The target was a DUF1858 domain-containing protein from Leptolinea.

Target sequence: MAFTLDTMIGTILDDPKAKEIIEQYTPRAYSDPMVGMIRGMTINNVLAMPQAALMGINREKAEKLLAELNSRMG

Starting antibody Fv, numbered sequentially along each chain: VH: QVQLVQSGAEVKKPGASVKVSCKASGYTFKSHLMNWVRQAPGQGLEWMGWIAPLYGVANYAQKVQGRVTMTADTSTSTAYMDLRSLRSDDTAVYYCARENDPRGTGYSNALDVWGQGTTVTVSS VL: DIVMTQTPLSLSVTPGQPASISCKSSQSLVTGSGKLKLYWYLQKPGQPPQLLIYEGSNRASGVPDRFSGSGSGTDFTLKISRVEAEDVGIYYCMQSLQHPLTFGQGTKVEIK

Predicted structure:
């Protein structure tokens, strides 16, 4: 199943193939204790946060990551 | 002891608004999504949305989008659900429910602790 | 939306006998990690729902071992090996794979 901007972040993070890829970009995604709450959110939820720009998150980066995840995972 | 305590029953007329509170204790309030679920008389459970207290971001079910606002006050560990433009089919018991992230091979998205429920009656 | 369909909608059981409740989802609830995003709740008369089973088969804290969950992909089952009077209520399955979170219609379990 392909990941979208509406896929729960926890589902993406728990995928073993996605983990291999995501750890290359941001190992903190798996070690930061505050990620627990984000796991019940979607990327679209995060992009709507006023804090998104301060966290370095934008739609272009998110879409590039999803495209890479989907292409490398089949 | 984790506990969610909700505000008391409300009787409203169509077109009015209602704001239900949910006070949390016994855990780190800001670190868990707070979900709202309602149950019309004799009916099943219907998810309405959640609030992420740490970030102030909410996600709403499409059926109530535009009529609902969910907020959280981290200083008082209290979540709120404000439903506007009430209709008779909004008559229901409204529950807050904590979303948990249990240990193991990830987290579970379970609604593991529920408030006692708040009855909202909308009658003409 | 993922549609959750429970059968039966009502179940009348003699105390001490087993009960079985089916839940079927309109699409697979299995993640890439193999987790089942399927949950069971019991709502006893006059009470809020309470979590029984998370991620398909794991019992929540304090839930007796007479309750067991099983299933694959789209077909899930809650079993009660020996129904007791305190098990009366309405049982709901829920999926937490995607928003909106959706519940089955409920299965009312009562004692004969």
């Amino acid at each position: 199943m392909a990941f979208t901007l509406d896929t729960m972040i926890g589902t993406i993070l728990d995928d073993p193939k996605a983990k291999e890829i995501i750890e290359q970009y941001t190992p903190r995604a798996y070690s930061d204790p505050m990620v627990g709450m984000i796991r019940g959110m979607t990327i679209n939820n995060v992009l709507a946060m006023p804090q998104a720009a301060l966290m370095g998150i934008n739609r272009e980066k998110a879409e590039k990551l999803l495209a890479e995840l989907n292409s490398r995972m089949g | 002891q984790v506990q969610l305590v909700q505000s008391g029953a409300e009787v409203k007329k169509p077109g009015a608004s209602v704001k239900v509170s949910c006070k949390a204790s016994g855990y780190t309030f800001k670190s868990h999504l707070m979900n709202w679920v309602r149950q019309a008389p004799g009916q099943g459970l219907e998810w309405m949305g959640w609030i992420a207290p740490l970030y102030g971001v909410a996600n709403y079910a499409q059926k109530v989008q535009g009529r609902v606002t969910m907020t959280a006050d981290t200083s008082t560990s209290t979540a709120y659900m404000d439903l506007r433009s009430l209709r008779s089919d909004d008559t229901a018991v409204y529950y807050c429910a904590r979303e948990n992230d249990p240990r193991g091979t990830g987290y579970s998205n379970a609604l593991d602790v529920w408030g006692q429920g708040t009855t909202v009656t909308v009658s003409s | 939306d993922i549609v959750m369909t429970q059968t039966p909608l009502s179940l009348s059981v003699t105390p001490g006998q087993p009960a079985s409740i089916s839940c079927k989802s309109s699409q697979s609830l299995v993640t890439g990690s193999g987790k089942l995003k399927l949950y069971w709740y019991l709502q006893k008369p006059g009470q809020p729902p309470q979590l029984l089973i998370y991620e398909g088969s794991n019992r929540a804290s304090g839930v007796p071992d007479r309750f067991s969950g099983s299933g694959s992909g789209t077909d899930f089952t809650l079993k009660i090996s020996r129904v007791e009077a305190e098990d009366v209520g309405i049982y709901y399955c829920m999926q937490s794979l995607q928003h909106p979170l959706t519940f089955g219609q409920g299965t009312k379990v009562e004692i004969k």

All structures and all gains or losses in binding were computed predictions, untested by experiment.

The first step combined VL S33H, K35I and S96L. In CDR-L1, S33 lay against target D14 and K35 formed a salt bridge with it, while S96 in CDR-L3 grazed target M8. The variant came out far behind the starting design in the prediction. It could not be placed reliably on the target, and no single substitution could be blamed.

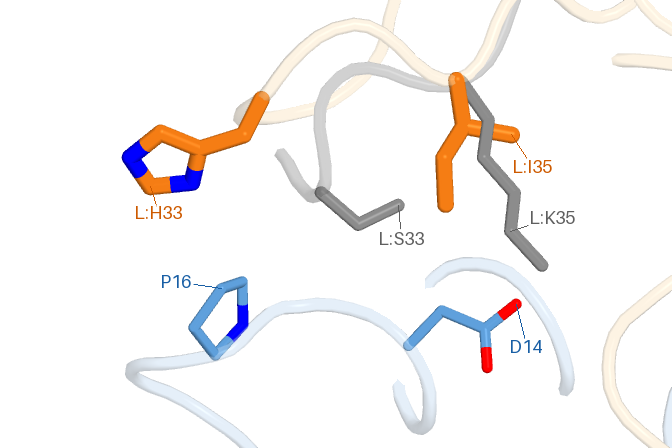
VL S33H and K35I are overlaid on the earlier pose near target D14 and P16, with old side chains gray, new ones orange and target residues blue. Each close-up shows one of several predicted models, with close polar atoms joined by dashes; a bond that most other predictions lack is treated as absent in the text.

Next, VH Y107P replaced a CDR-H3 tyrosine that rested on target R39. Predicted affinity was much lower, and no dependable pose emerged. Proline removes the ring and restricts the backbone, so it may have distorted the loop.

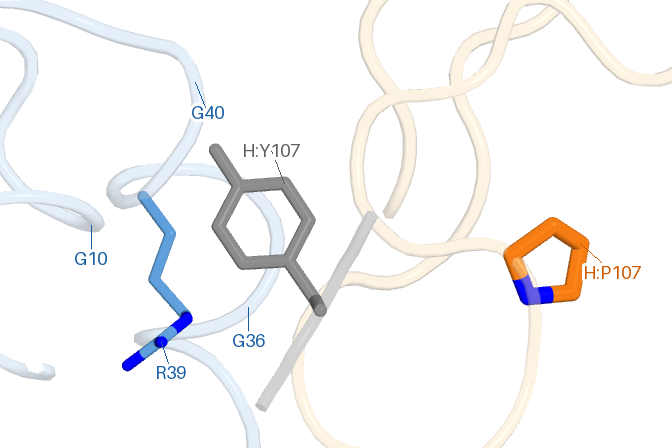
VH Y107P is overlaid on the earlier pose near target G10, G36, R39 and G40.

VH L33I altered a CDR-H1 leucine lying against target M37 and G40. This variant fell far behind in the prediction, with its placement uncertain. Isoleucine is as large as leucine but branches nearer the backbone, which suggests that shape mattered here beyond hydrophobicity.

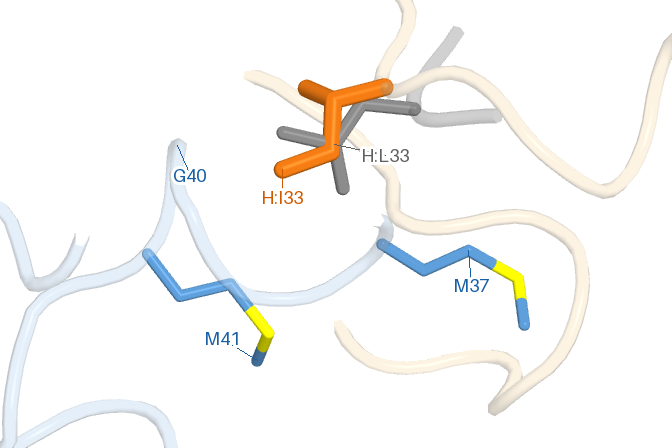
VH L33I is shown with target M37, G40 and M41.

The fourth step joined VH Y107L to VL L97V and L101R in CDR-L3. The tyrosine had met target R39; both leucines had brushed target M8, and VL L97 also target T11. Predicted affinity was about level, and the starting sequence remained the working design. VH L107 had no stable contact, but VL V97 touched target M1 and made backbone hydrogen bonds to target M8 and T11, while VL R101 leaned on target M8. Elsewhere, VH N59 gained a hydrogen bond to target N45 and VL S33 left target D14. Gains and losses may have cancelled.

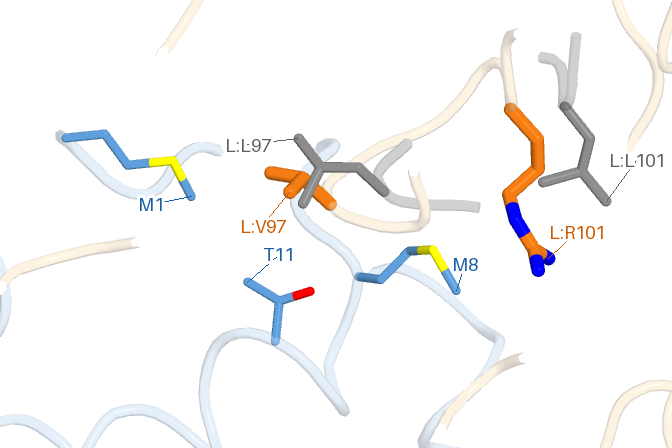
VL L97V and L101R are shown with target M1, M8 and T11.

VH H32Q, N59F and Y107L followed, at positions that had respectively grazed target M37 and rested on target N45 and R39. The prediction put this variant far behind, without a trustworthy pose. Since VH Y107L had just been tolerated in other company, the other two substitutions were the likelier causes.

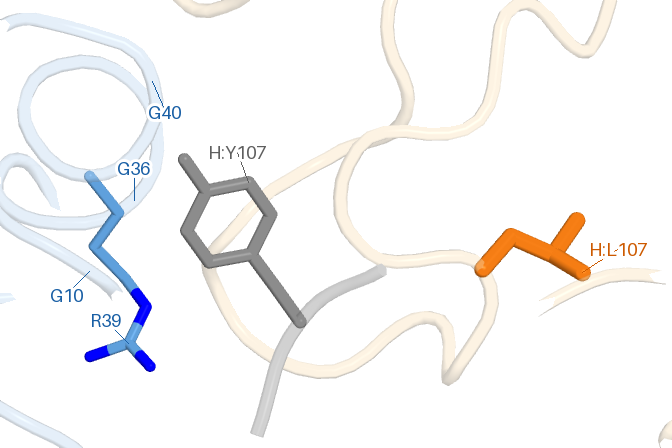
VH Y107L is overlaid on the earlier pose near target G10, G36, R39 and G40.

VH K30W exchanged a CDR-H1 lysine that only skimmed target M37. Predicted affinity was far lower. No reliable complex was available to explain this, though a bulky indole may fit poorly where a flexible, charged side chain bordered the interface.

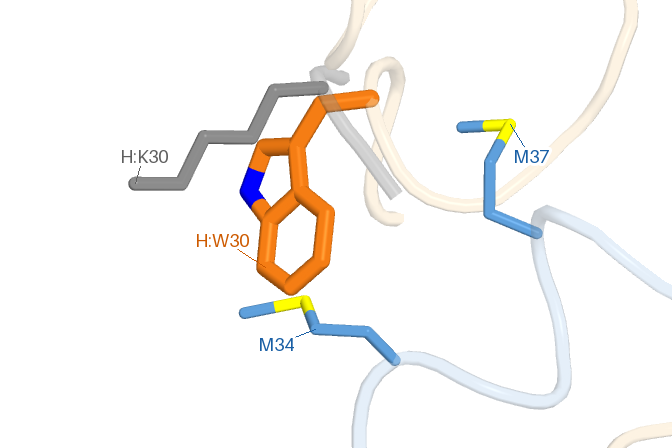
VH K30W is shown with target M34 and M37.

The seventh step made VH T105G with VL G32A and H99N. The threonine had no lasting contact, the glycine brushed target D15 and P16, and the histidine lay on target M8. The variant came out behind in the prediction. Its pose was uncertain, leaving the cause unresolved.

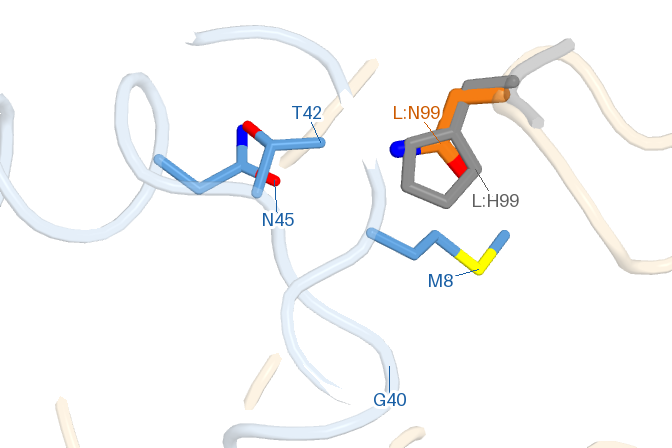
VL H99N is overlaid on the earlier pose near target M8, G40, T42 and N45.

Then came VH Y55F and A58G in CDR-H2, with VL H99Y in CDR-L3. VH Y55 had sat against target M37, I38 and M49, VH A58 had no regular partner, and VL H99 touched target M8. Predicted affinity was much higher, and this became the working design. VH F55 nestled against target I38, M41 and M49, and VH G58 grazed target N45. VL Y99 kept target M8, added T42 and hydrogen-bonded to the target backbone at G40, which VH Y107 now also touched. Removing a hydroxyl plausibly suited the nonpolar, methionine-rich patch, while the longer tyrosine in VL could reach a polar partner. Their separate contributions were not isolated.

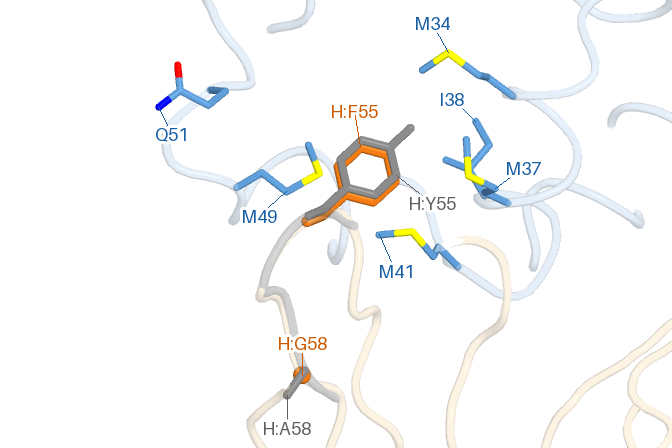
VH Y55F and A58G are shown with target M34, M37, I38, M41 and M49.

On this background, VL S33V replaced the serine beside target D14. The variant came out far behind in the prediction and had no credible pose. A nonpolar side chain branched close to the backbone may be hard to accommodate next to that aspartate.

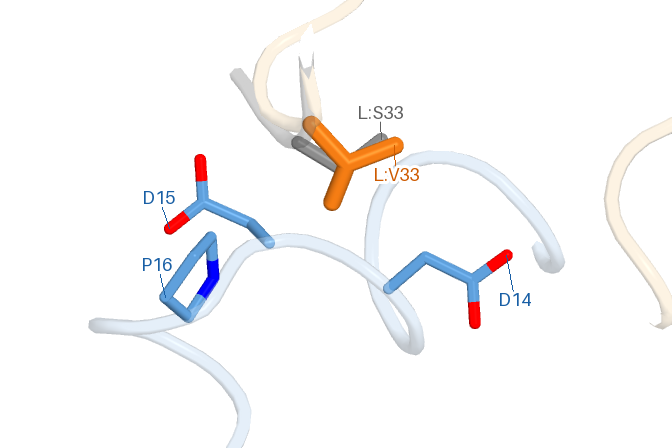
VL S33V is shown with target D14, D15 and P16.

The tenth step combined VH F55L and N59F with VL L97Y. The phenylalanine had contacted target I38, M41 and M49, the asparagine target N45, and the leucine, faintly, target M8. Predicted affinity was much lower, with no secure placement. Losing the ring at VH 55 or the polar amide at VH 59 could each have contributed.

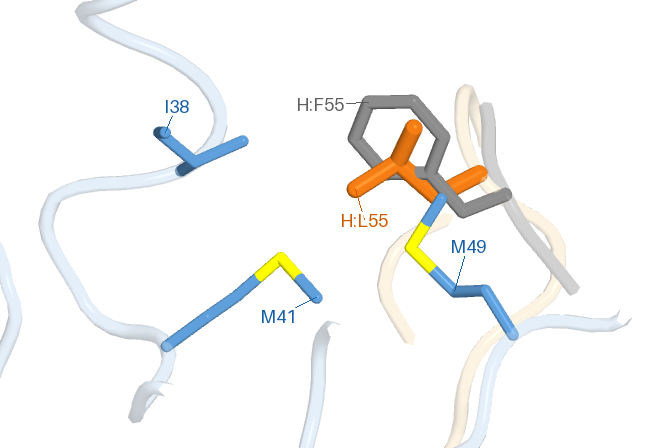
VH F55L is overlaid on the earlier pose near target I38, M41 and M49.

VH L54Y and Y107F were tried with VL S33T. The leucine had touched target M37, the tyrosine target M8, G10, R39 and G40, and the serine target D14. The combination fell behind in the prediction. Yet all those contacts survived, with VH Y54 adding target M34 and VH F107 adding target T11, so the contacts did not explain the loss.

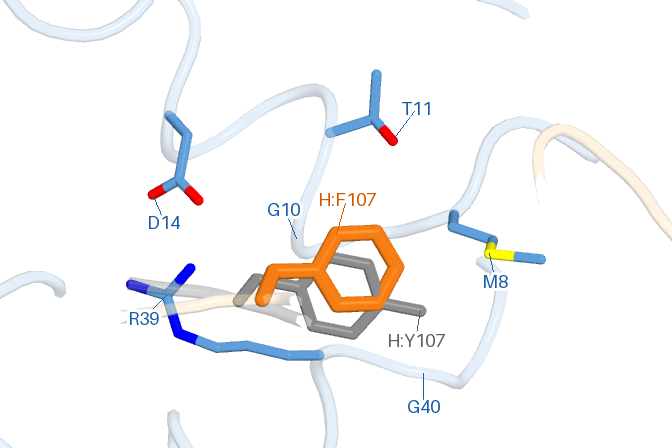
VH Y107F is shown with target M8, G10, T11, R39 and G40.

The twelfth step brought VH N100P together with VL K35N and S96V. The CDR-H3 asparagine had no persistent contact, the lysine formed the salt bridge to target D14, and the serine skimmed target M8. The variant came out ahead in the prediction and became the working design. Neither VH P100 nor VL N35 held the target steadily, and VL V96 still only skimmed target M8. VH R103 gained target P33, while VH Y107 lost target R39 and G40. The salt bridge was therefore dispensable here. Proline may have helped shape CDR-H3, but the contacts offered no clear explanation.

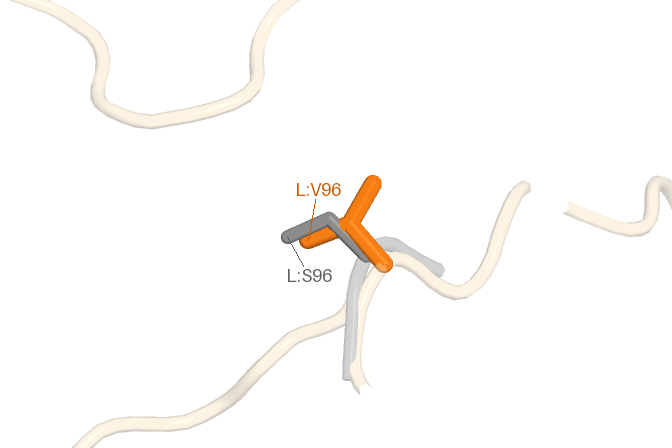
VL S96V is shown, with no target residue near enough to draw.

VH E99S then changed a CDR-H3 glutamate that had no stable target contact. Predicted affinity was higher, and the substitution was carried forward. Serine made no stable contact either, and VH R103 lost target P33. The benefit was presumably indirect, perhaps from removing charge or bulk at the base of the loop.

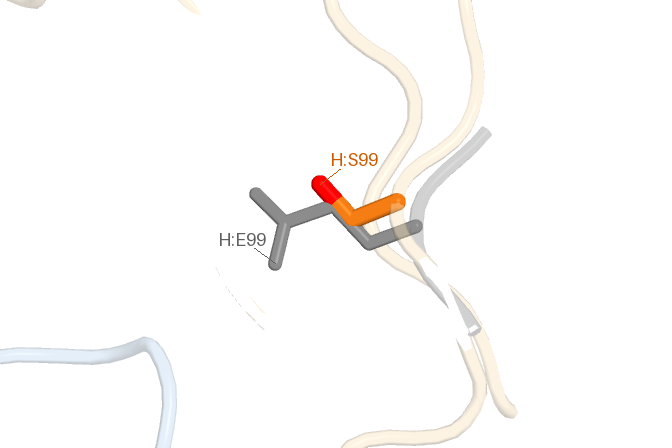
VH E99S is shown, with no target residue within drawing range.

Next were VH F55V, G58S and S108T. The phenylalanine by now spanned target M34, M37, I38, M41 and M49; the glycine grazed target N45, and the serine had no regular partner. The prediction placed the variant far behind. VH V55 retained only target M49, and VH S58 still grazed target N45. VH T108 reached target R39 and VH V57 target M41, but these additions probably could not replace the ring's broad coverage.

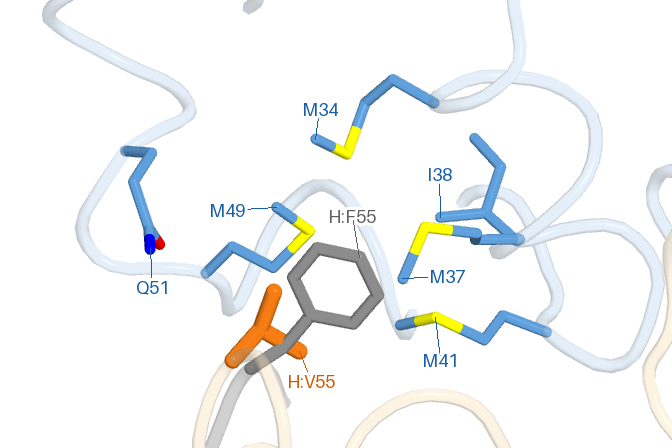
VH F55V is shown with target M34, M37, I38, M41 and M49.

VH F55T changed that phenylalanine alone, on the same hydrophobic patch. Predicted affinity was far lower, and no reliable pose was found. Small, polar threonine likely left the patch uncovered, and this time the loss could be assigned to VH 55 itself.

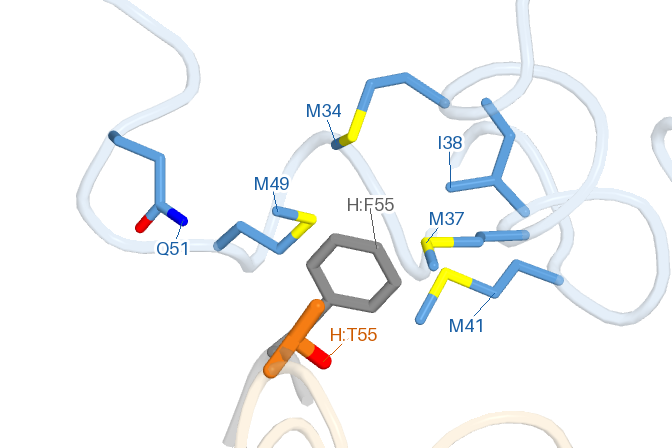
VH F55T is shown with target M34, M37, I38, M41 and M49.

The sixteenth step combined VH S31D and S108Q with VL S33Q. The first serine had brushed target M37, the second lacked a lasting contact, and the third lay on target D14. Predicted affinity was essentially unchanged, so the working design stayed. VH D31 settled against target M37, VH Q108 grazed target R39, and VL Q33 kept target D14, although VL T31 lost target T11. Flexible, polar glutamine seemed acceptable where valine had not been.

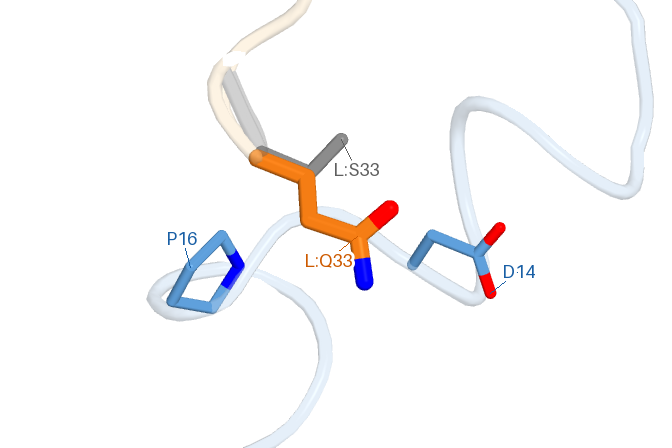
VL S33Q is shown with target D14 and P16.

VH F55K, V57F and P102A came next. The phenylalanine had covered the hydrophobic patch, the valine touched target M49, and the proline lay on target M37 with a backbone hydrogen bond to target R39. The variant came out far behind in the prediction, and its pose shifted. VH K55 kept only target M49, and VH A102 merely brushed target R39. VH F57 met target N45, A48 and M49, but VH N59 lost target N45 and VH R103 lost target G36 and M37. A charge on the nonpolar patch was a likely cause, though not an isolated one.

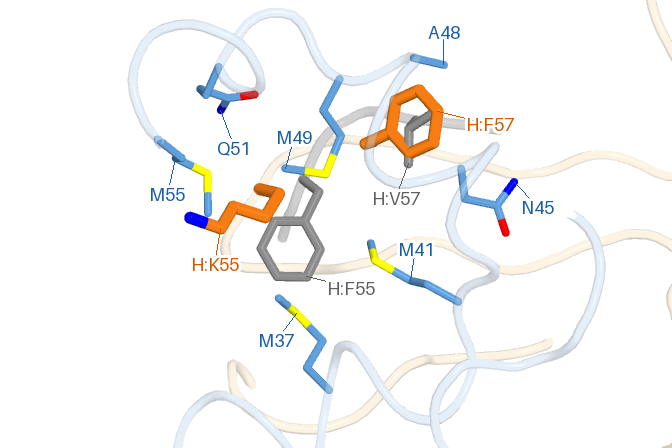
VH F55K and V57F are shown with target M37, M41, N45, A48 and M49.

VL E55Y replaced a CDR-L2 glutamate with no consistent target contact. The variant came out about even in the prediction and was not kept. Tyrosine also found no steady partner, probably because the position lay too far from the target.

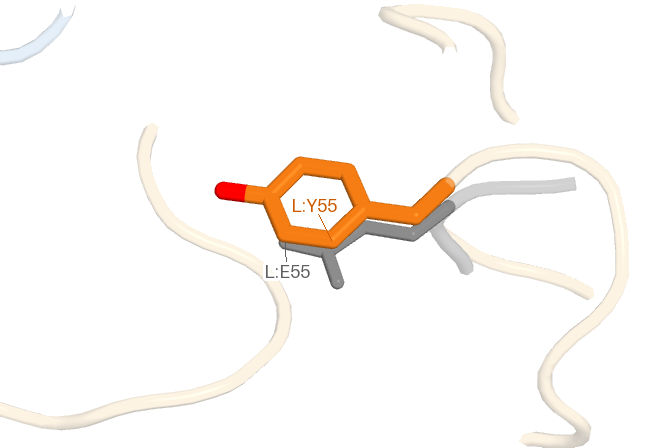
VL E55Y is shown, with no target residue close enough to draw.

The best design was the one reached at the thirteenth step, with much higher predicted affinity than the start and a confidently modelled interface. It carried VH Y55F, A58G, E99S and N100P, and VL K35N, S96V and H99Y.

Final design: VH: QVQLVQSGAEVKKPGASVKVSCKASGYTFKSHLMNWVRQAPGQGLEWMGWIAPLFGVGNYAQKVQGRVTMTADTSTSTAYMDLRSLRSDDTAVYYCARSPDPRGTGYSNALDVWGQGTTVTVSS VL: DIVMTQTPLSLSVTPGQPASISCKSSQSLVTGSGNLKLYWYLQKPGQPPQLLIYEGSNRASGVPDRFSGSGSGTDFTLKISRVEAEDVGIYYCMQVLQYPLTFGQGTKVEIK

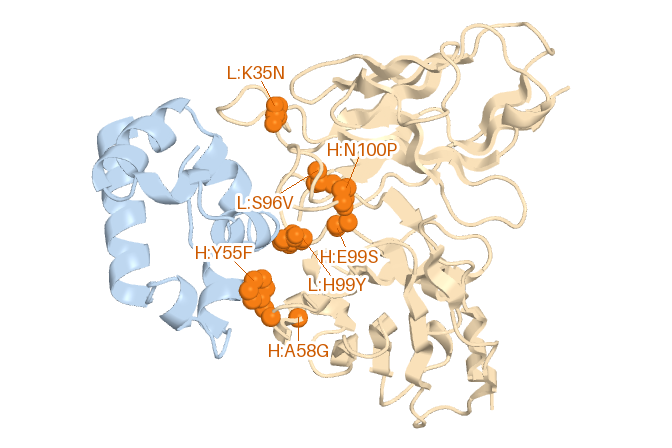
The final complex is shown with the target pale blue, the binder pale orange and side chains that differ from the start as orange spheres.

For this target, the predictions favored a nonpolar aromatic ring at VH 55, covering target M34, M37, I38, M41 and M49, flanked by hydrophobic VH W50, L54 and V57. They favored leucine at VH 33 against target G40, and designs with tyrosine at VL 99, touching target M8 and T42 and hydrogen-bonding to the target backbone. The best design also retained VH N59 at target N45, VH P102 and R103 around target M37, VH N109 at target M8, and polar VL T31 and S33 at target T11 and D14. Away from direct contact, serine was preferred to glutamate at VH 99, and the salt bridge from VL 35 was not required.

The predictions argued against small or charged residues at VH 55, isoleucine at VH 33, valine at VL 33, tryptophan at VH 30 and proline at VH 107. Phenylalanine at VH 59 was also suspect, although it was tried only in combinations. Added contacts alone did not ensure higher predicted affinity.